# Nanobody mutations against ZapA

The starting design was a 125-residue nanobody that sat against a helical surface of cell division protein ZapA from Cohaesibacter, making contact mainly through CDR2 and CDR3. All structures and binding effects here were computed, not measured, and may be mistaken.

Target sequence: MVQVSVSINGRAYRMACEDGQEEHLLALSRRFDAMIEQLKESFGEIGDQRLTVMAGIMAMDLLAEADGKVKALNEEISALRDARSAVMEKSEGDQEALAERIDKASEQLEKLSKVLLES

Starting nanobody: QVQLVESGGGSVQAGGSLRLSCVASGDTFSIRIAGWFRQAPGKEREGVAALYTRLGFTYYADSVKGRFTVSLDNAKNTVYLQMNSLKPEDTALYYCAAARDQLINVGNPKDYDYWGQGTQVTVSA

The two are predicted to dock like this:
């Protein structure tokens, strides 16, 4: 366990994290701080607590949108896998049908050959 | 692409009210912020009000707080600006604007992606 100091809206917070997670935590805190700064540019001095809550809600909305995109992409992947399987099944069926036609033609040629030789 | 069409402008006496409408069409689901701007002759375009379309946060310039209200009717894809207690200094060409990115400065016209052609509001003394 190590301690990392993150800065959010000009205030320092010490947080414990697992070894090796320091840069990830710092990166997340910089992203969140940037959201607060953008909101502050738009709304001005409306209170630090209010700005932080607004940024949290905005971050949760971005997460919900990303979850929706992941769900939609997973559904598309599933549909493409199904379409690929259908194409492969049809190709196998076509190969089997062609093999049967070749076999049938070979049998007919063999019968004809026997008739001609007996004569 | 998004098309924005403003309406509702006109002439009123000081103290009067007007309601501006901005109808959006096209890819309206991508819009995260709807904003109202105004430009008086010889002045720069300035932000008046903005609405975060998913989150419902509202922004107002100090000069219009308490007098103007921005609202959204999702069913009609229409953003409204209710302007009450109008003053001669509110006289301007009013523009509707929209942005796809909600991490913008809502008062900065350069951060908006789509614009209407404007509707004139004239307030006489």
């Amino acid at each position: 366990m190590v301690q990392v100091s993150v800065s959010i809206n000009g205030r320092a917070y010490r947080m414990a994290c697992e070894d090796g997670q320091e840069e990830h935590l710092l990166a997340l805190s910089r992203r969140f701080d940037a959201m607060i700064e953008q909101l502050k540019e738009s709304f001005g001095e409306i209170g630090d607590q209010r700005l932080t809550v607004m940024a949290g809600i905005m971050a949760m909305d971005l997460l919900a949108e990303a979850d929706g995109k992941v769900k939609a992409l997973n559904e598309e992947i599933s549909a493409l896998r199904d379409a690929r399987s259908a194409v492969m099944e049809k190709s196998e069926g076509d190969q089997e049908a062609l093999a049967e036609r070749i076999d049938k033609a070979s049998e007919q040629l063999e019968k004809l050959s026997k008739v001609l030789l007996e004569s | 692409q998004v098309q924005l069409v403003e309406s509702g402008g006109g002439s009123v006496q000081a103290g009067g009210s007007l309601r501006l409408s901005c109808v959006a069409s096209g890819d309206t689901f991508s819009i995260r912020i709807a904003g109202w701007f105004r430009q008086a002759p010889g002045k720069e375009r300035e932000g008046v009000a903005a609405l975060y379309t998913r989150l419902g946060f509202t922004y107002y310039a100090d000069s219009v707080k308490g007098r103007f209200t921005v609202s959204l009717d999702n069913a009609k894809n229409t953003v409204y600006l209710q302007m009450n207690s109008l003053k001669p200094e509110d006289t301007a060409l009013y523009y509707c604007a929209a942005a796809r990115d909600q991490l913008i400065n809502v008062g900065n016209p350069k951060d908006y992606d789509y614009w209407g052609q404007g509707t004139q509001v004239t307030v006489s003394a």

Numbering runs sequentially along each chain, without an antibody scheme. The nanobody's Tyr52, Leu55, Phe57, Tyr59, Gln102 and Leu103 covered a largely hydrophobic patch that included ZapA's Met35, Phe43, Met54 and Met58. Its Arg32 and Arg54 formed salt bridges with target Glu65 and Asp61, respectively, while the backbone of Ile104 and Val106 hydrogen-bonded to target Ser42.

## Trial 1: p.Leu55Tyr

With p.Leu55Tyr, the nanobody was predicted to bind much more weakly than the starting design. This CDR2 leucine had rested against target Met58 and Asp61, and the variant had no reliable pose. A long, rigid ring may not have fitted there.

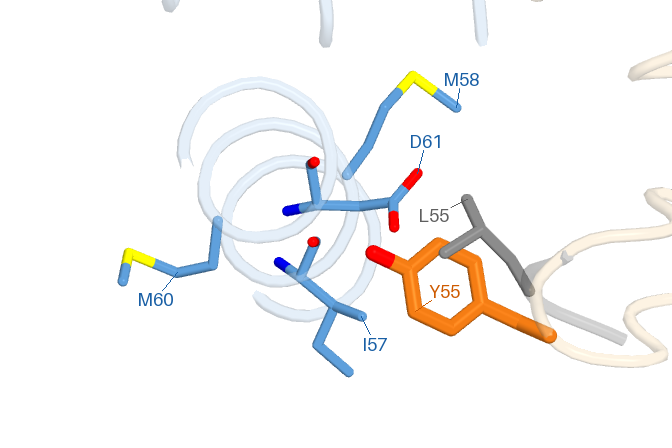
Overlay of p.Leu55Tyr on the earlier pose, with the old side chain gray, the new one orange, and target Ile57, Met58, Met60 and Asp61 blue. Only one of the repeated predictions is pictured each time, with dashes for its possible hydrogen bonds; the description keeps to bonds found in a majority of the models.

## Trial 2: p.Phe57Leu

The CDR2 mutation p.Phe57Leu was predicted to bind far more weakly. Phenylalanine had packed against target Met54, whereas leucine left the placement uncertain. Hydrophobicity alone was apparently insufficient without the broad ring.

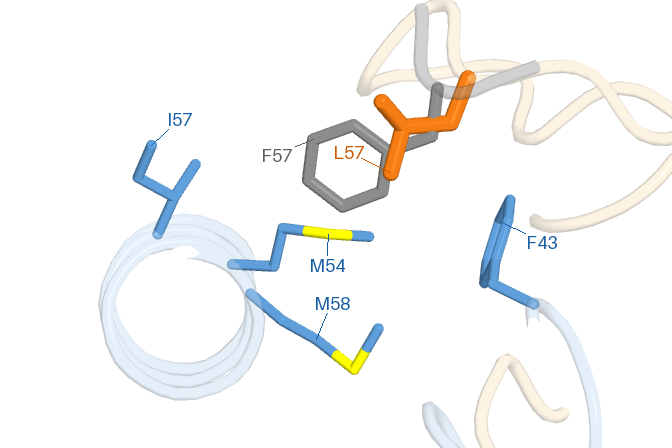
Close-up of p.Leu57's parent mutation, p.Phe57Leu, with target Phe43, Met54, Ile57 and Met58.

## Trial 3: p.Phe57Pro

Much weaker binding was predicted for p.Phe57Pro. No dependable pose replaced the packing on target Met54. Proline offers little reach and restricts the backbone, either of which could have hurt.

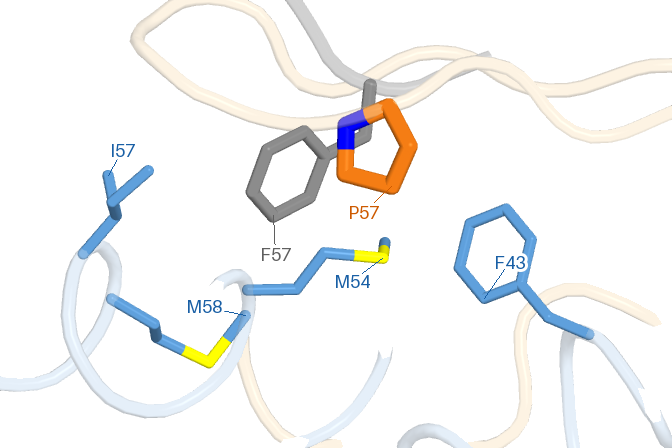
Overlay of p.Phe57Pro on the earlier pose, with target Phe43, Met54, Ile57 and Met58.

## Trial 4: p.Phe57His

The p.Phe57His variant was predicted to bind far more weakly, with no settled pose. Histidine kept an aromatic ring, but a smaller, more polar one, probably a poor partner for target Met54.

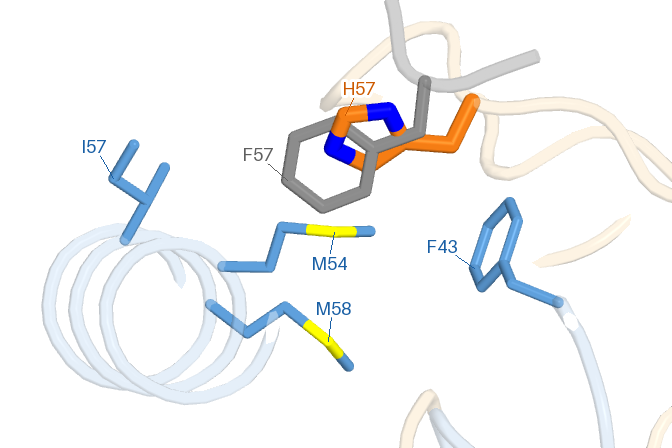
The p.Phe57His site beside target Phe43, Met54, Ile57 and Met58.

## Trial 5: p.Phe57Leu + p.Gln102Glu

Together, p.Phe57Leu + p.Gln102Glu were predicted to bind much more weakly. The original residues had touched target Met54 and Met58, respectively; the variant could not be placed reliably. Glutamate might be repelled by target Asp61 and Glu65, but the leucine alone had already caused a large loss.

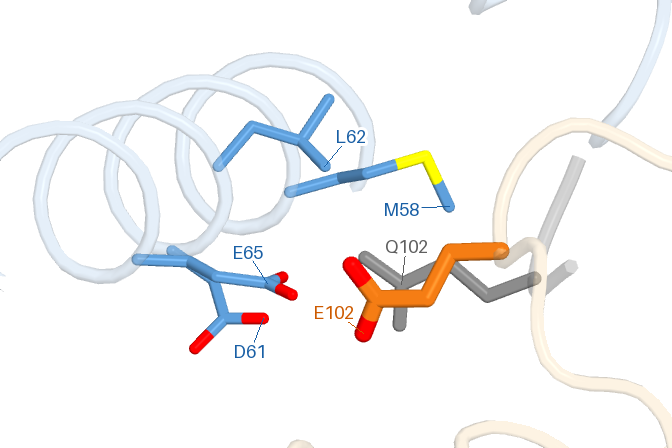
Close-up of p.Gln102Glu with target Met58, Asp61, Leu62 and Glu65.

## Trial 6: p.Leu103Tyr

In CDR3, p.Leu103Tyr was predicted to bind more weakly. Leucine had lain against target Met35 and Met58, and tyrosine yielded no trustworthy pose. Its bulk or hydroxyl group may have been awkward beside the methionines.

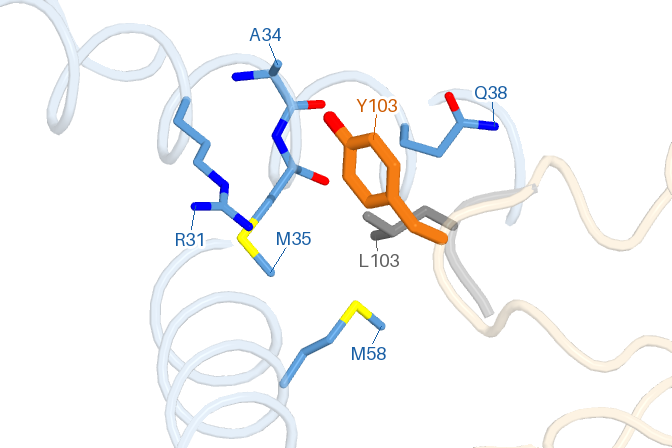
The p.Leu103Tyr site with target Arg31, Ala34, Met35, Gln38 and Met58.

## Trial 7: p.Leu103Phe + p.Ile104Leu

The pair p.Leu103Phe + p.Ile104Leu was predicted to bind far more weakly, and its pose was unresolved. Leu103 had packed on the target methionines, while Ile104's backbone had hydrogen-bonded to target Gln38 and Ser42. Crowding or an altered loop shape was plausible, but neither mutation was tested alone.

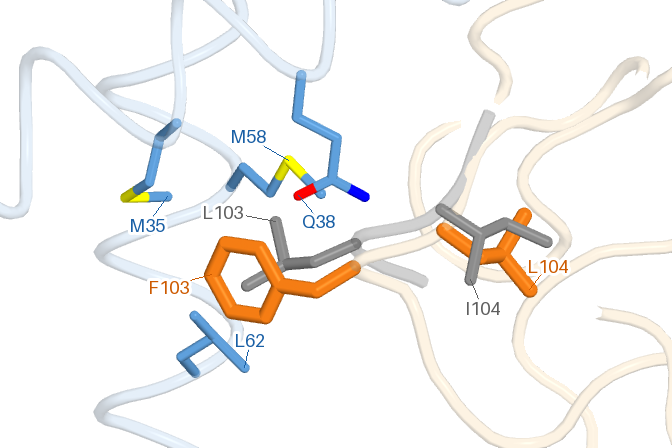
Close-up of p.Leu103Phe + p.Ile104Leu with target Met35, Gln38, Met58 and Leu62.

## Trial 8: p.Gln102Arg

With p.Gln102Arg, the nanobody was predicted to bind more tightly, and this became the working design. Glutamine had packed on target Met58. Arginine kept that contact, reached target Leu62, and formed salt bridges with target Asp61 and Glu65. Its long aliphatic stem and positive tip seemed well suited to a spot where hydrophobic surface meets acidic residues.

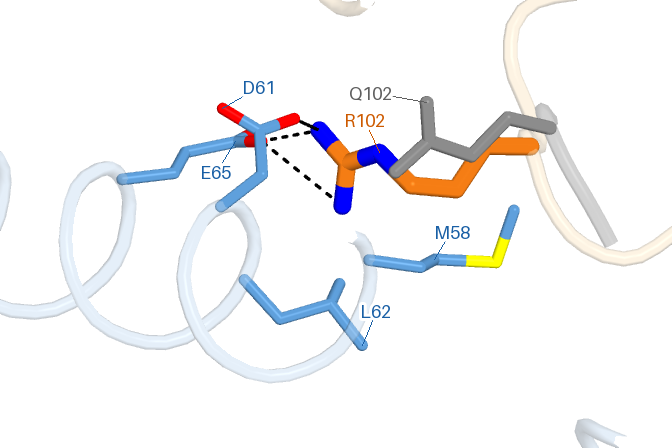
Close-up of p.Gln102Arg among target Met58, Asp61, Leu62 and Glu65.

## Trial 9: p.Leu103Val

Against the new working design, p.Leu103Val was predicted to bind much more weakly. Leucine had spanned target Met35 and Met58, while valine gave no reliable pose. The shorter side chain may have supplied too little packing in this background.

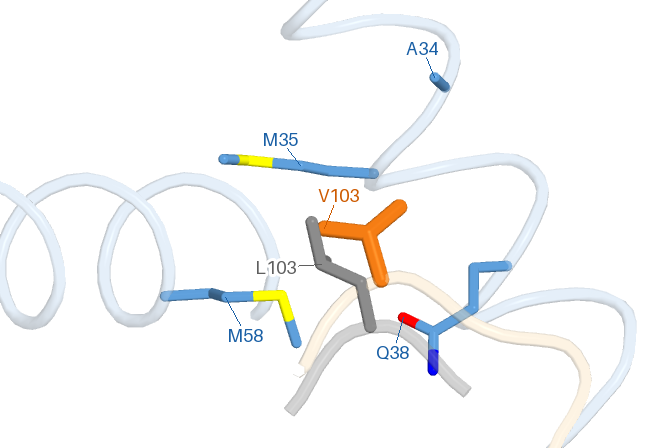
The p.Leu103Val site beside target Ala34, Met35, Gln38 and Met58.

## Trial 10: p.Arg102Pro

Far weaker binding was predicted for p.Arg102Pro, whose placement was uncertain. Proline could not supply arginine's salt bridges with target Asp61 and Glu65, and it may also have distorted CDR3.

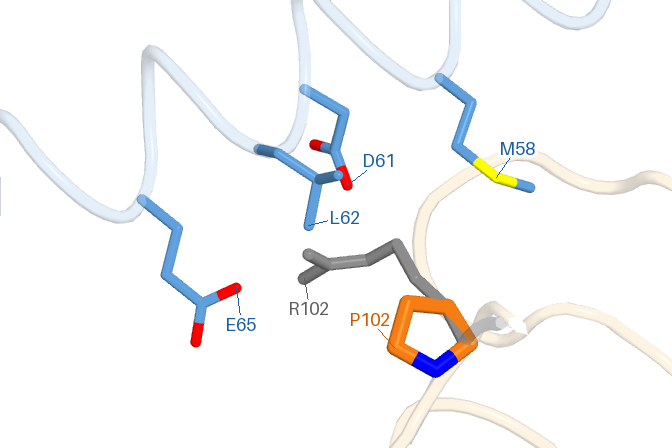
Close-up of p.Arg102Pro with target Met58, Asp61, Leu62 and Glu65.

## Trial 11: p.Arg102His

The p.Arg102His variant was predicted to bind much more weakly and lacked a dependable pose. Shorter and mostly uncharged at neutral pH, histidine probably could not both cover target Met58 and Leu62 and pair with the nearby acids.

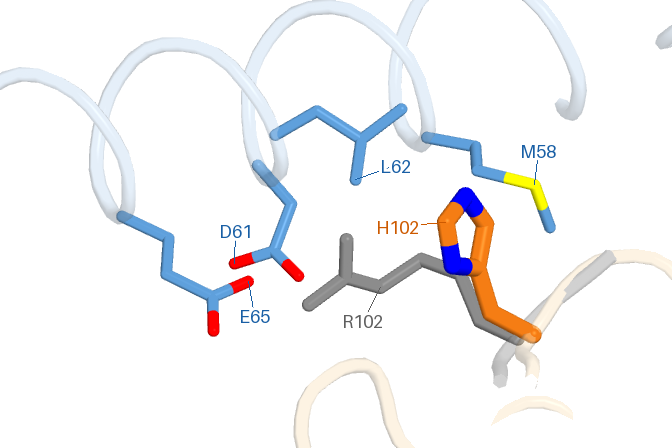
The p.Arg102His site facing target Met58, Asp61, Leu62 and Glu65.

## Trial 12: p.Phe57Trp

The mutation p.Phe57Trp was predicted to bind more tightly and joined Arg102 in the working design. In the preceding design, phenylalanine had touched target Met54 and Ile57; tryptophan kept both and added target Met58. A larger aromatic face likely covered the patch more fully, consistent with the losses from smaller residues.

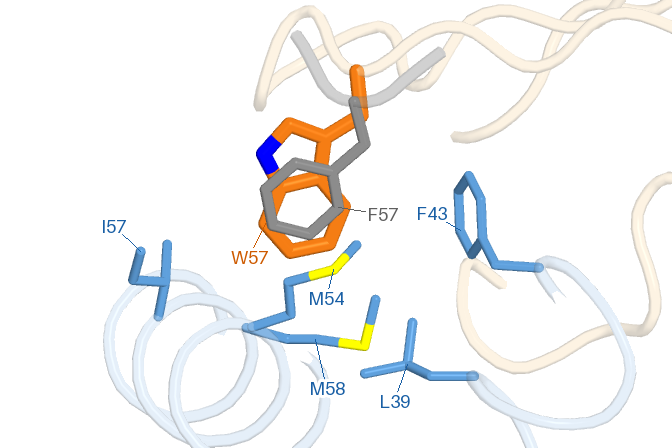
Close-up of p.Phe57Trp with target Leu39, Phe43, Met54, Ile57 and Met58.

## Trial 13: p.Phe29Asp + p.Leu103Val

Combined, p.Phe29Asp + p.Leu103Val were predicted to bind more tightly, and both were carried forward. Position 29 in CDR1 had no persistent target contact before or after. Position 103 kept target Met35 but exchanged Met58 for Gln38.

These contacts did not explain the gain, and neither mutation could be credited alone. Valine had fared badly in trial 9, before Trp57 and Asp29 were present, so its effect apparently depended on context.

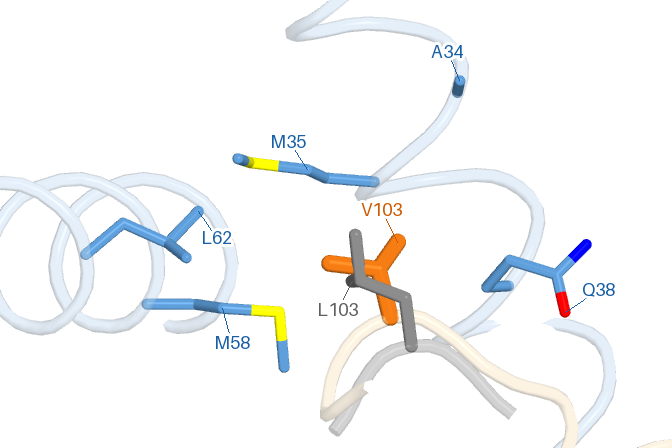
Close-up of p.Leu103Val with target Ala34, Met35, Gln38, Met58 and Leu62.

## Trial 14: p.Thr58Phe

Predicted binding was essentially unchanged by p.Thr58Phe, which was not kept. Both side chains at this CDR2 position only grazed target Phe43, so the ring apparently found little to cover. The nanobody's Arg54 gained a salt bridge with target Glu65, without evident benefit.

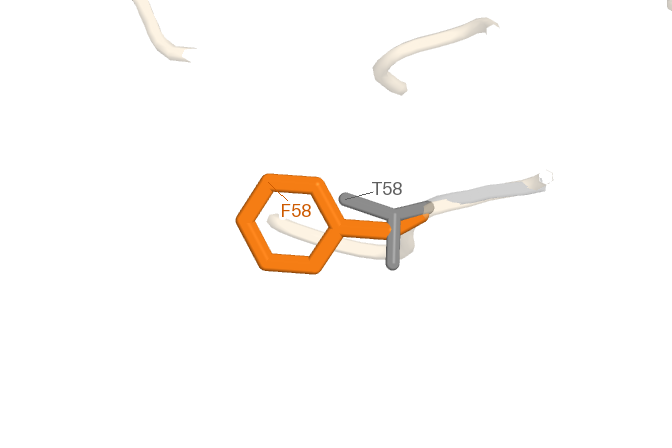
Close-up of p.Thr58Phe, with no target residue near enough to be drawn.

## Trial 15: p.Val106Phe

With p.Val106Phe, the nanobody was predicted to bind far more weakly. This CDR3 valine's backbone had hydrogen-bonded to target Ser42, and the variant had no settled pose. The bulky ring may have kept the loop from approaching the helix.

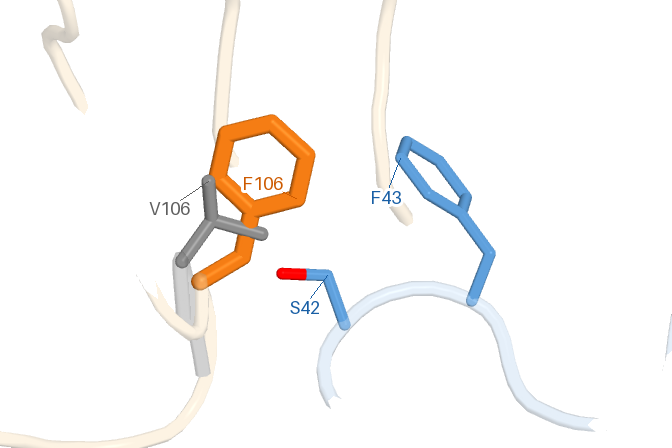
Overlay of p.Val106Phe on the earlier pose, beside target Ser42 and Phe43.

## Trial 16: p.Trp57Val

Much weaker binding was predicted for p.Trp57Val, which could not be placed reliably. Valine was presumably too small to replace tryptophan's coverage of target Met54, Ile57 and Met58.

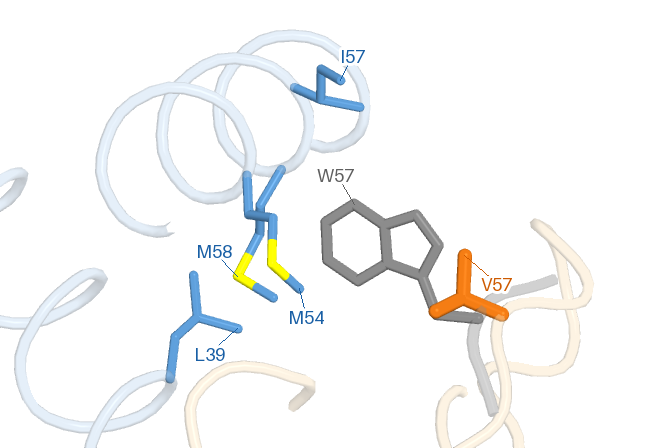
Overlay of p.Trp57Val on the earlier pose, with target Leu39, Met54, Ile57 and Met58.

## Trial 17: p.Arg54Ile

The CDR2 mutation p.Arg54Ile was predicted to bind about as tightly as the working design and was not adopted. Arginine had packed against target Asp61 and Glu65, with a salt bridge to Asp61, which isoleucine merely brushed. The nanobody's Val103 gained contact with target Met58. That may have compensated, or the bridge may have contributed little.

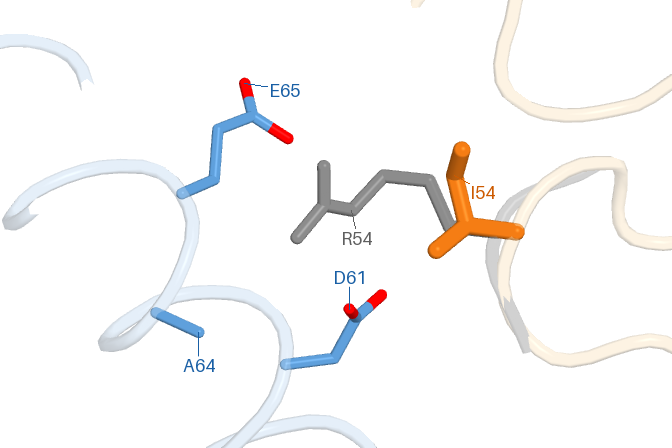
Close-up of p.Arg54Ile with target Asp61, Ala64 and Glu65.

## Trial 18: p.Arg32Val

In CDR1, p.Arg32Val left predicted binding about the same and was not retained. The salt bridge with target Glu65 gave way to a glancing contact. It may have been dispensable because the nanobody's Arg102 could pair with the same glutamate.

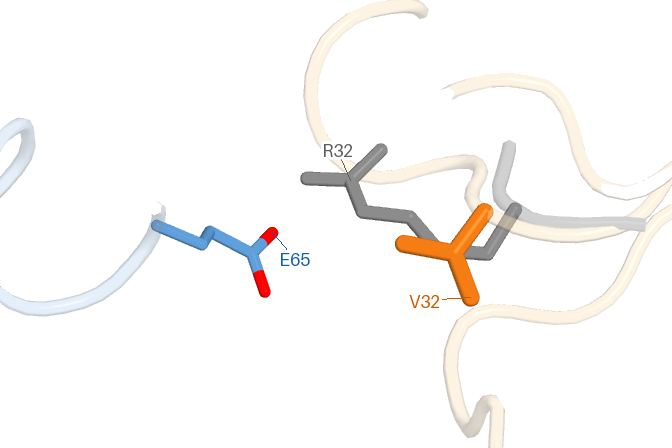
The p.Arg32Val site beside target Glu65.

## The final design and what ZapA wants

The best design came from trial 13 and carried p.Phe29Asp + p.Phe57Trp + p.Gln102Arg + p.Leu103Val. It was predicted to bind much more tightly than the start, with moderate confidence in the modelled interface.

Final nanobody: QVQLVESGGGSVQAGGSLRLSCVASGDTDSIRIAGWFRQAPGKEREGVAALYTRLGWTYYADSVKGRFTVSLDNAKNTVYLQMNSLKPEDTALYYCAAARDRVINVGNPKDYDYWGQGTQVTVSA

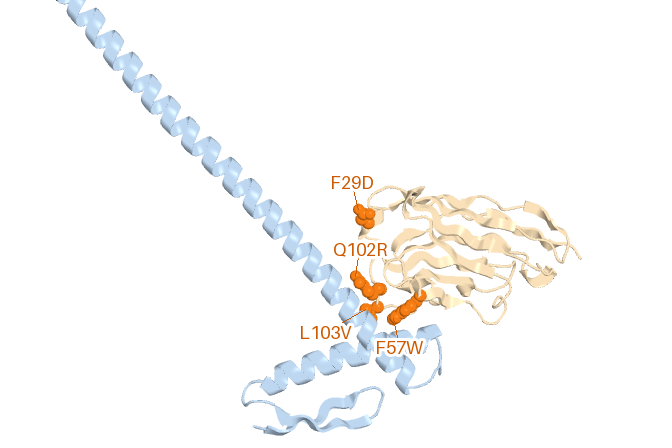
The whole final complex, with ZapA pale blue, the nanobody pale orange, and side chains that differ from the start as orange spheres.

The predictions favored a large hydrophobic aromatic at nanobody position 57, preferably tryptophan, over target Met54, Ile57 and Met58. At position 102 they favored arginine, packing on target Met58 and Leu62 while pairing with Asp61 and Glu65. The nanobody's Arg32 and Arg54 each appeared replaceable, and its Tyr52 and Tyr59 covered target Phe43 but went untested.

Elsewhere on the nanobody, the predictions favored modest aliphatic side chains: leucine at 55, leucine or valine at 103 depending on background, and valine at 106, where the backbone met target Ser42. They argued against aromatic rings at those positions, smaller residues at 57, and proline or histidine at 102.